Mutating an antibody Fv against a DUF3077 domain-containing protein

The target is a DUF3077 domain-containing protein from Pseudomonadaceae.

Target sequence: MTAPIKTAVCPIDTYDHLTQARQILHWVEAVNWAAQEAKKAGFEHRASSLVNLGQYLADDWANHFDCQAEQLANAHGLNK

Starting Fv, with the heavy (H:) and light (L:) chains each numbered sequentially: VH: QVQLLESGAVLARPGTSVKISCKASGFNFTRYWIHWVKQRPGQGLEWIGGNKLQKGSTMYDPKFQGRVTITADTSTSTVFMELSSLRSEDTAVYYCARTEHLRFQYWGQGTLVTVSS VL: DIQMTQSPSSLSASVGDRVTITCKASQDVFIALSWYQQKPEKAPKSLIYYTDNLADGVPSRFSGSGSGTDYTLTISSLQPEDFATYYCLQFFSAPWTFGGGTKVEIK

A model of the two together, with the target as the first chain:
């Protein structure tokens, strides 16, 4: 019934997106680990700075991927 | 394309205030941090503060807190920075900038503020 | 506040030279460091983010490295368009702070 209206997925763009996602997840993991270690060591100001950095990092990349998802959804009719 | 267009140069007297505008186009500016950076003539860069409307969040360098107010008008997609109690050391170019990946990827052209007696 | 000490403040170099610029933070900034290029009467341009990630459109002769308190920007083979002033920025803890800048001049 429906003919698919979609453009071919570019392997280079997909690789770049996956690489970006992997990299940010590693940074978030590293930041969270460092915050826990700072808290264990009693470095409360450093632990707070690491938590804030993690929040800024996550917020930035979530917004980035949200914008890309909106573009893809609009281009391919995926938003219901 | 993302663009940030700042208001024109200002000549001001000490003790007064200035309000600089930064008009955003090509993106939903409420979803991004918009920051302000100062550069005195022949000098380096200095971060002033930033604002993200979607989160209702504002950050200021303590050196400017109490003299700087960052506001926005969503109907015109414009961010403002007001600097009060102007001094001669406030003579500078003021840039607005949007972050991408926690770096200042997009910059306004700069607004020269000259504070003279 | 985290103080960023950038070295050298200026340098003279020839086209083709390898140039190294350093930033030392007063405390660990946990790779939350970026590099900017600024030419006279122009807004800064992003070069490197998160210590070693090249911004879009930046030539591969630019690279960044470092950890903890010590960070480096390297230009492997200086080109005529690379004569500019370079700044590091830490974004680990507010207030965010720039290094004092490094002016790269033609010899």
């Amino acid at each position: 019934m429906t003919a698919p209206i979609k453009t071919a997925v570019c392997p280079i763009d997909t690789y770049d997106h996956l690489t970006q996602a992997r990299q940010i997840l590693h940074w978030v993991e590293a930041v969270n680990w460092a915050a826990q270690e700072a808290k264990k060591a009693g470095f409360e100001h450093r632990a707070s700075s690491l938590v804030n950095l993690g929040q800024y990092l996550a917020d930035d990349w979530a917004n980035h991927f949200d914008c890309q998802a909106e573009q893809l959804a609009n281009a391919h009719g995926l938003n219901k | 394309q993302v663009q940030l267009l700042e208001s024109g140069a200002v000549l001001a007297r000490p003790g007064t205030s200035v309000k600089i505008s930064c008009k955003a186009s090509g993106f939903n500016f409420t979803r991004y941090w918009i920051h302000w950076v100062k550069q005195r003539p022949g000098q380096g860069l200095e971060w002033i503060g930033g604002n993200k409307l979607q989160k209702g969040s504002t950050m200021y360098d303590p050196k400017f807190q109490g003299r700087v107010t960052i506001t926005a008008d969503t109907s015109t997609s414009t961010v403002f920075m007001e600097l009060s109690s102007l001094r001669s050391e406030d003579t500078a170019v003021y840039y607005c900038a949007r972050t991408e990946h926690l770096r200042f990827q997009y910059w306004g052209q700069g607004t020269l503020v000259t504070v003279s007696s | 506040d985290i103080q960023m000490t950038q070295s050298p403040s200026s340098l003279s170099a020839s086209v083709g030279d390898r140039v190294t610029i350093t930033c030392k933070a007063s405390q660990d900034v946990f790779i939350a460091l970026s590099w900017y290029q600024q030419k006279p009467e122009k807004a800064p341009k992003s070069l490197i983010y998160y210590t070693d990630n090249l911004a879009d459109g930046v030539p591969s002769r630019f690279s960044g490295s470092g950890s903890g308190t010590d960070y480096t920007l390297t230009i492997s083979s200086l080109q005529p368009e690379d004569f500019a002033t370079y700044y590091c920025l830490q974004f680990f803890s507010a207030p965010w702070t720039f290094g004092g800048g490094t002016k790269v001049e033609i010899k």

All structures and changes in binding described here are computed predictions, not measurements.

The first design combines H:Y32→N with L:F30→Y and is predicted to be deleterious. In the starting Fv, H:Y32 rests against N63 of the target (target residues carry no prefix), while L:F30 lies on a nonpolar patch formed by A30, V31, A34 and L50. One mutation removes a ring, and the other brings a hydroxyl to a hydrophobic surface. The mutant cannot be placed reliably on the target, and either change could be responsible.

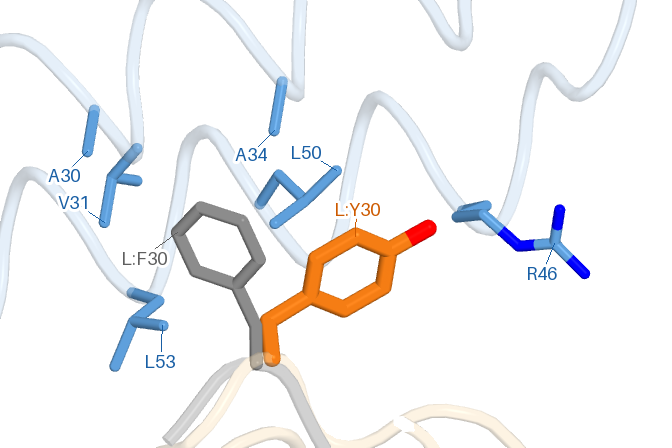
L:F30→Y beside target residues A30, V31, A34, R46, L50 and L53, with the old side chain in gray, the new one in orange and the target's residues in blue. In every panel, a dashed line is a polar contact in that particular model; some don't hold up in repeat predictions, and the text doesn't count them.

Together, H:K52→R, H:L102→E and L:F30→I are predicted to be strongly deleterious. Arginine keeps the charge with which H:K52 pairs with D59, but isoleucine gives up the flat ring of L:F30. Glutamate puts a negative charge where H:L102 meets Y56, L57 and the acidic D60. Repulsion there is plausible, although the binding mode is uncertain and the three effects cannot be separated.

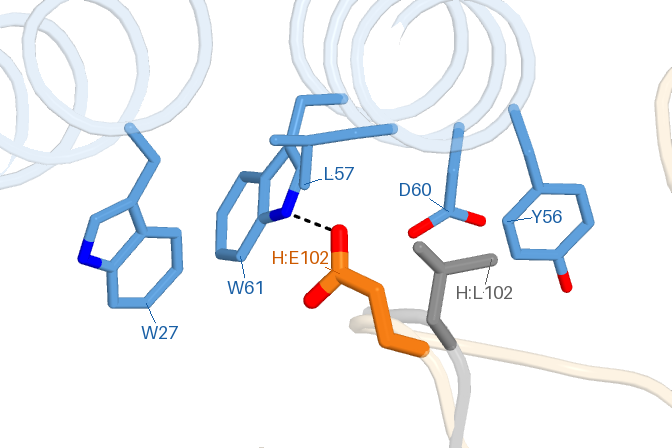
H:L102→E with target residues W27, Y56, L57, D60 and W61.

On its own, H:Y32→N is predicted to be deleterious. No dependable pose emerges, but the shorter asparagine may fail to cover N63 as the tyrosine ring does. This mutation could therefore account for the first design's result without any contribution from L:F30→Y.

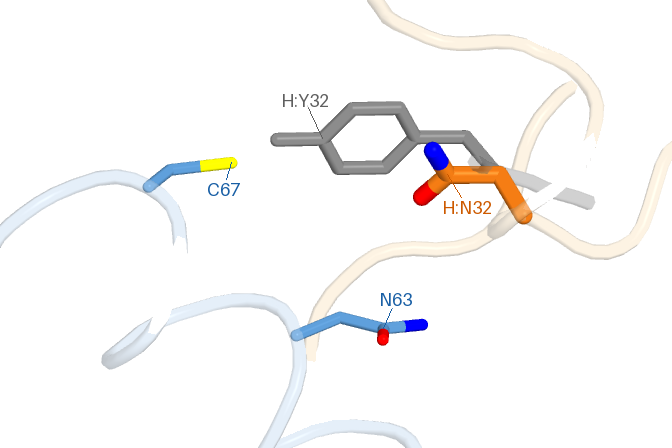
H:Y32→N near target residues N63 and C67.

For L:F92→N in CDR-L3, the predicted effect is deleterious. The phenylalanine lies across S49, L50 and L53 on a target helix. A small polar amide would probably shield the two leucines poorly, though the new contacts remain unresolved.

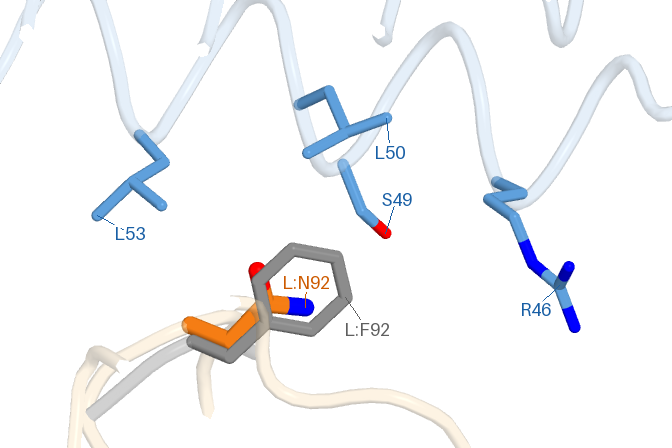
L:F92→N with target residues R46, S49, L50 and L53.

In CDR-H3, H:L102→H is predicted to be deleterious. Leucine offers a branched hydrocarbon surface to Y56 and L57, next to D60. The model does not settle on a position for the mutant, but a flat, polar imidazole is likely a poorer match for this surface.

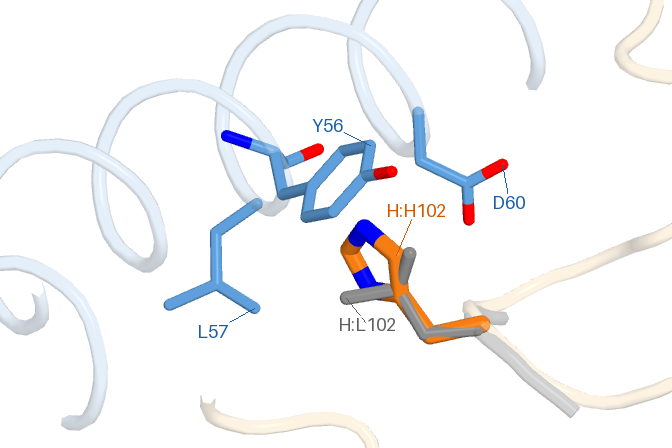
H:L102→H beside target residues Y56, L57 and D60.

A deleterious effect is predicted for H:R31→Y. The arginine hydrogen bonds to N63, including through the backbone, and forms salt bridges with D66 and E70. Tyrosine cannot pair charges with these acids and is much less flexible. Without a trustworthy pose, it is unclear which difference matters.

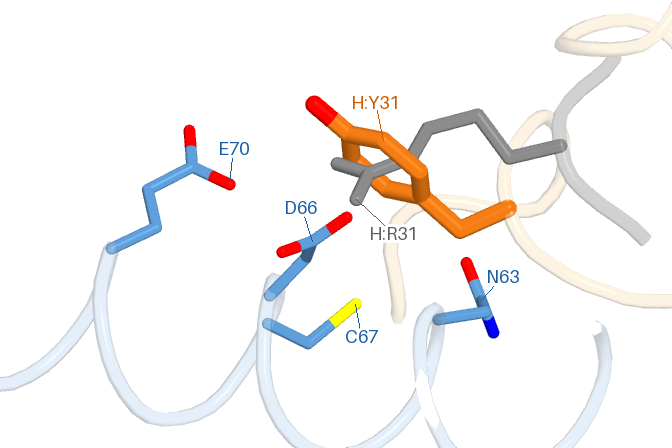
H:R31→Y with target residues N63, D66, C67 and E70.

The pair H:K52→R and L:Y50→V is predicted to be beneficial, and this design replaces the starting Fv as the running best. H:R52 keeps the salt bridge to D59 and adds close contact with it, as a broad guanidinium group can. L:V50 still touches W27 but loses the tyrosine's contact with L57 and its hydrogen bond to W61. Elsewhere, H:L102 gains a backbone hydrogen bond to D60 and L:W96 meets Y56, while H:R31 loses its salt bridge to D66. The gain belongs to the pair, since neither mutation is tested alone.

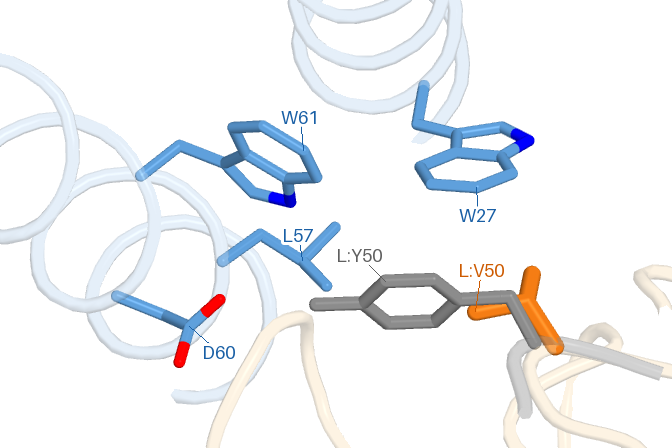
L:Y50→V among target residues W27, L57, D60 and W61.

Against this new running best, L:F92→W is predicted to be strongly deleterious. Tryptophan is aromatic too, but its larger ring may not fit where phenylalanine meets S49, L50 and L53. The mutant's placement is uncertain, so crowding is an inference. Taken with the asparagine result, it suggests that this site selects for size as well as hydrophobicity.

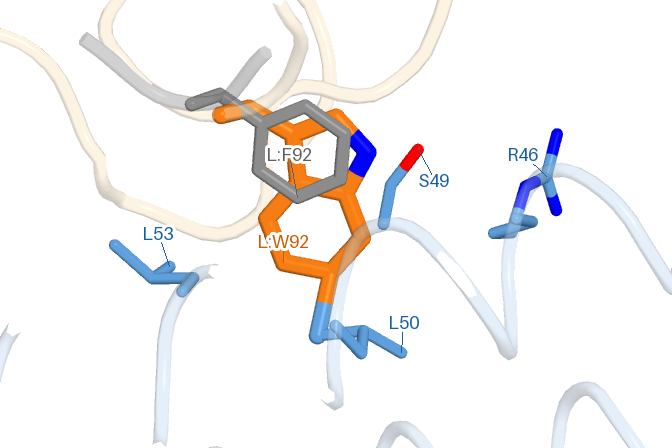
L:F92→W with target residues R46, S49, L50 and L53.

The single mutation L:F30→H is predicted to be strongly deleterious. Histidine keeps a flat ring but brings polar nitrogens to the patch around A30 and V31, where they would probably find few partners. As in the designs containing tyrosine or isoleucine here, no reliable complex is obtained. This time the loss can be assigned to L:F30 alone.

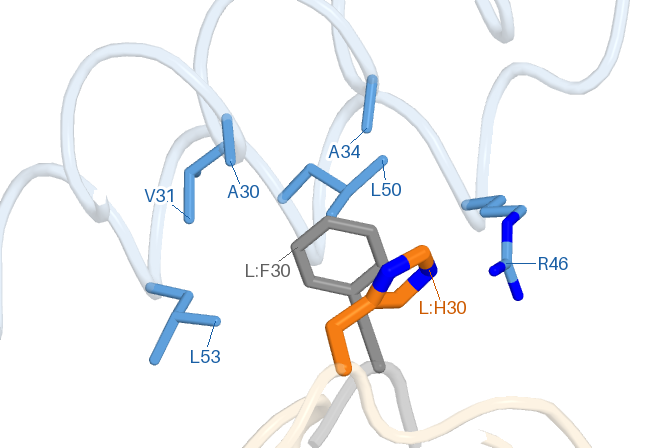
L:F30→H beside target residues A30, V31, A34, R46, L50 and L53.

Introduced into the current running best, H:L102→H is predicted to be strongly deleterious. In this background the leucine contacts W27 and W61 as well as Y56, L57 and D60, and its backbone hydrogen bonds to D60. The histidine again cannot be positioned with confidence. The leucine's more extensive nonpolar surroundings may explain why replacing it now costs more.

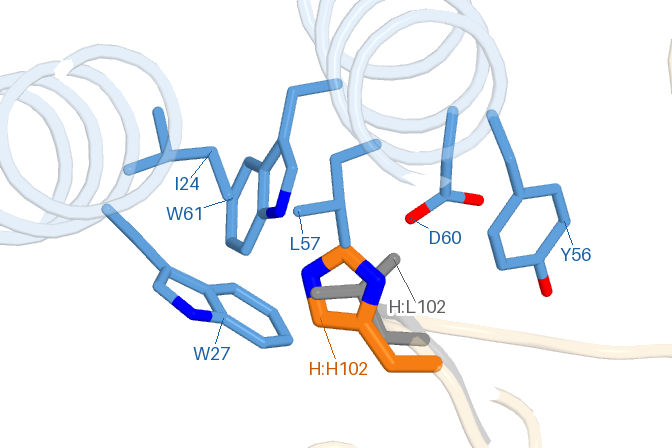
H:L102→H with target residues I24, W27, Y56, L57, D60 and W61.

The next design, L:S93→G, is predicted to be deleterious. Serine only grazes S49, and glycine makes no consistent contact with the target. So small a loss hardly explains the result. Glycine may also loosen CDR-L3 immediately beside L:F92.

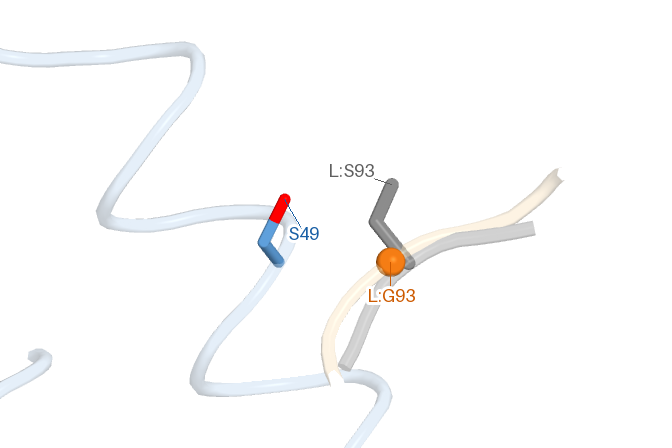
L:S93→G near target residue S49.

Combining H:Y32→Q with L:D28→E is predicted to be deleterious. Glutamine brushes N63 and C67, much as the tyrosine does in the running best. Glutamate preserves the aspartate's contact and salt bridge with R46, but the backbone hydrogen bond to R46 disappears. That loss is a possible cause, although the glutamine may contribute.

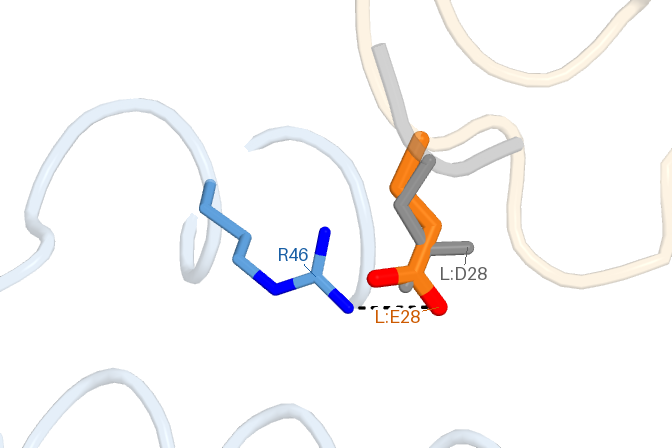
L:D28→E beside target residue R46.

At the same light-chain position, L:D28→G is predicted to be beneficial and is carried into the running best. Glycine gives up the salt bridge and side-chain contact with R46 but keeps the backbone hydrogen bond, and L:F92 now rests against R46. Removing the side chain may let the arginine settle against that ring. Read alongside the glutamate design, this suggests that the backbone interaction matters more here than a complementary charge.

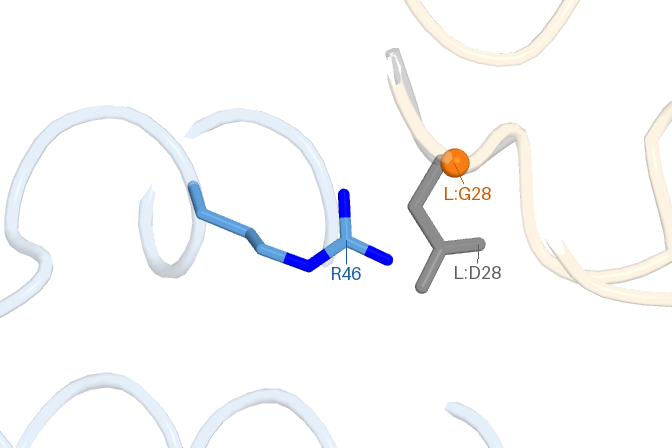
L:D28→G beside target residue R46.

The combination of H:W33→R, H:T99→D and L:V50→Y is predicted to be beneficial, so all three join the running best. H:R33 maintains the tryptophan's contact with Y56 and replaces its hydrogen bond to D59 with a salt bridge. H:D99 lies against Y56 and hydrogen bonds to it, whereas threonine only skimmed Y56 and D60. The restored L:Y50 extends from W27 to W61 and recovers the hydrogen bond to W61.

The Fv also shifts on the target. H:Y32 gains a hydrogen bond to N63, and H:H101 gains hydrogen bonds to D60 and, through the backbone, to Y56, while losing one to H64. H:R31 loses its salt bridge to E70, and H:K55 its close contact with D59. Better polar pairing around Y56, D59 and D60 may underlie the gain, but no single mutation can be credited.

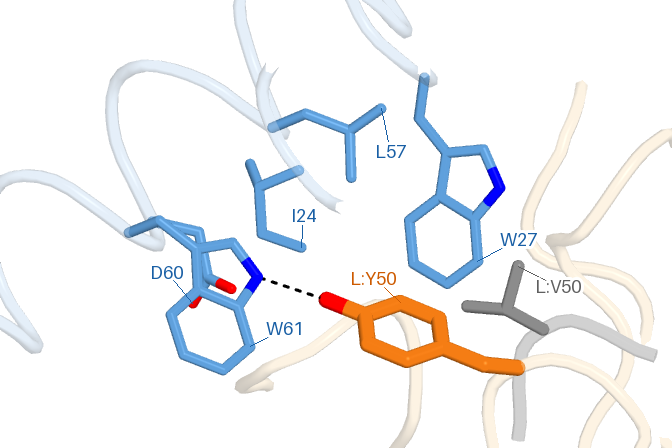
L:V50→Y among target residues I24, W27, L57, D60 and W61.

Making H:E100→Q together with L:W96→G is predicted to be neutral, and neither is kept. Glutamate and glutamine both have only marginal contact with Y56, D60 and H64, and in this pose neither L:W96 nor its replacement engages the target steadily. The hydrogen bonds from H:Y32 to N63 and from L:S93 to S49 disappear, as does the contact of L:F91 with Y56, without a clear net effect.

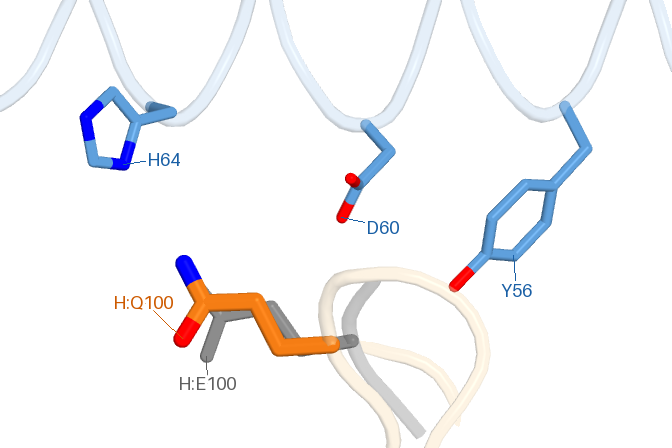
H:E100→Q near target residues Y56, D60 and H64.

For L:A94→V, the prediction is strongly deleterious. Neither alanine nor valine makes lasting contact with the target. L:Y50 gains a contact with L57 and L:F91 loses one with Y56, which does little to explain so large an effect. The branched valine may disturb the shape of CDR-L3.

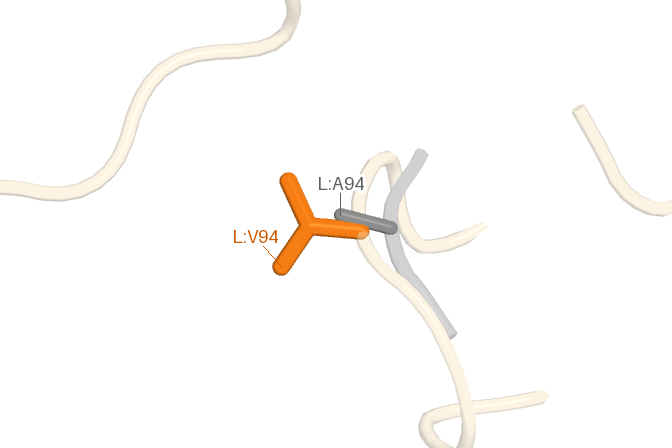
L:A94→V, with no target residue close enough to be drawn.

The best design overall carries H:W33→R, H:K52→R, H:T99→D and L:D28→G, with L:Y50 back to its original identity. Its predicted binding is far better than that of the starting Fv, and its interface is modelled with moderate confidence.

Final sequence: VH: QVQLLESGAVLARPGTSVKISCKASGFNFTRYRIHWVKQRPGQGLEWIGGNRLQKGSTMYDPKFQGRVTITADTSTSTVFMELSSLRSEDTAVYYCARDEHLRFQYWGQGTLVTVSS VL: DIQMTQSPSSLSASVGDRVTITCKASQGVFIALSWYQQKPEKAPKSLIYYTDNLADGVPSRFSGSGSGTDYTLTISSLQPEDFATYYCLQFFSAPWTFGGGTKVEIK

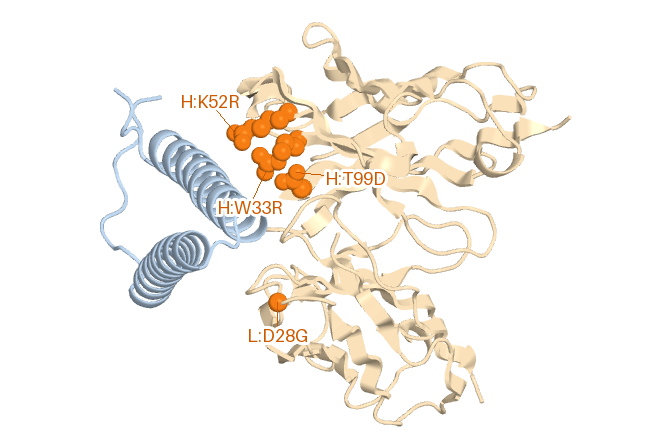
The final complex, with the target in pale blue, the Fv in pale orange and side chains that differ from the start as orange spheres.

The predictions favor a binder that covers this target's nonpolar helical surface with well-fitted hydrophobic side chains. The clearest preferences are phenylalanine at L:F30 against A30, V31 and L53, phenylalanine at L:F92 against R46, S49, L50 and L53, and leucine at H:L102 against L53, Y56 and L57. L:I31 and L:Y50 cover W27, with the tyrosine also hydrogen bonding to W61, although valine appears in an improved design too.

On the polar side, the favored design presents the positive H:R33 and H:R52 to D59, and hydrogen-bonding groups to Y56 (H:D99), D60 (H:H101) and N63 (H:Y32). The mutations among these are supported only in combination. H:R31 is preferred to tyrosine even though its salt bridges are eventually lost, and beside R46, the backbone hydrogen bond of L:G28 is preferred to an acidic side chain.

The predictions argue against polar replacements at L:F30, L:F92 and H:L102, a larger ring at L:F92, and asparagine in place of H:Y32. They also favor leaving L:S93 and L:A94 alone, since glycine at the first and valine at the second are deleterious despite little or no direct contact with the target.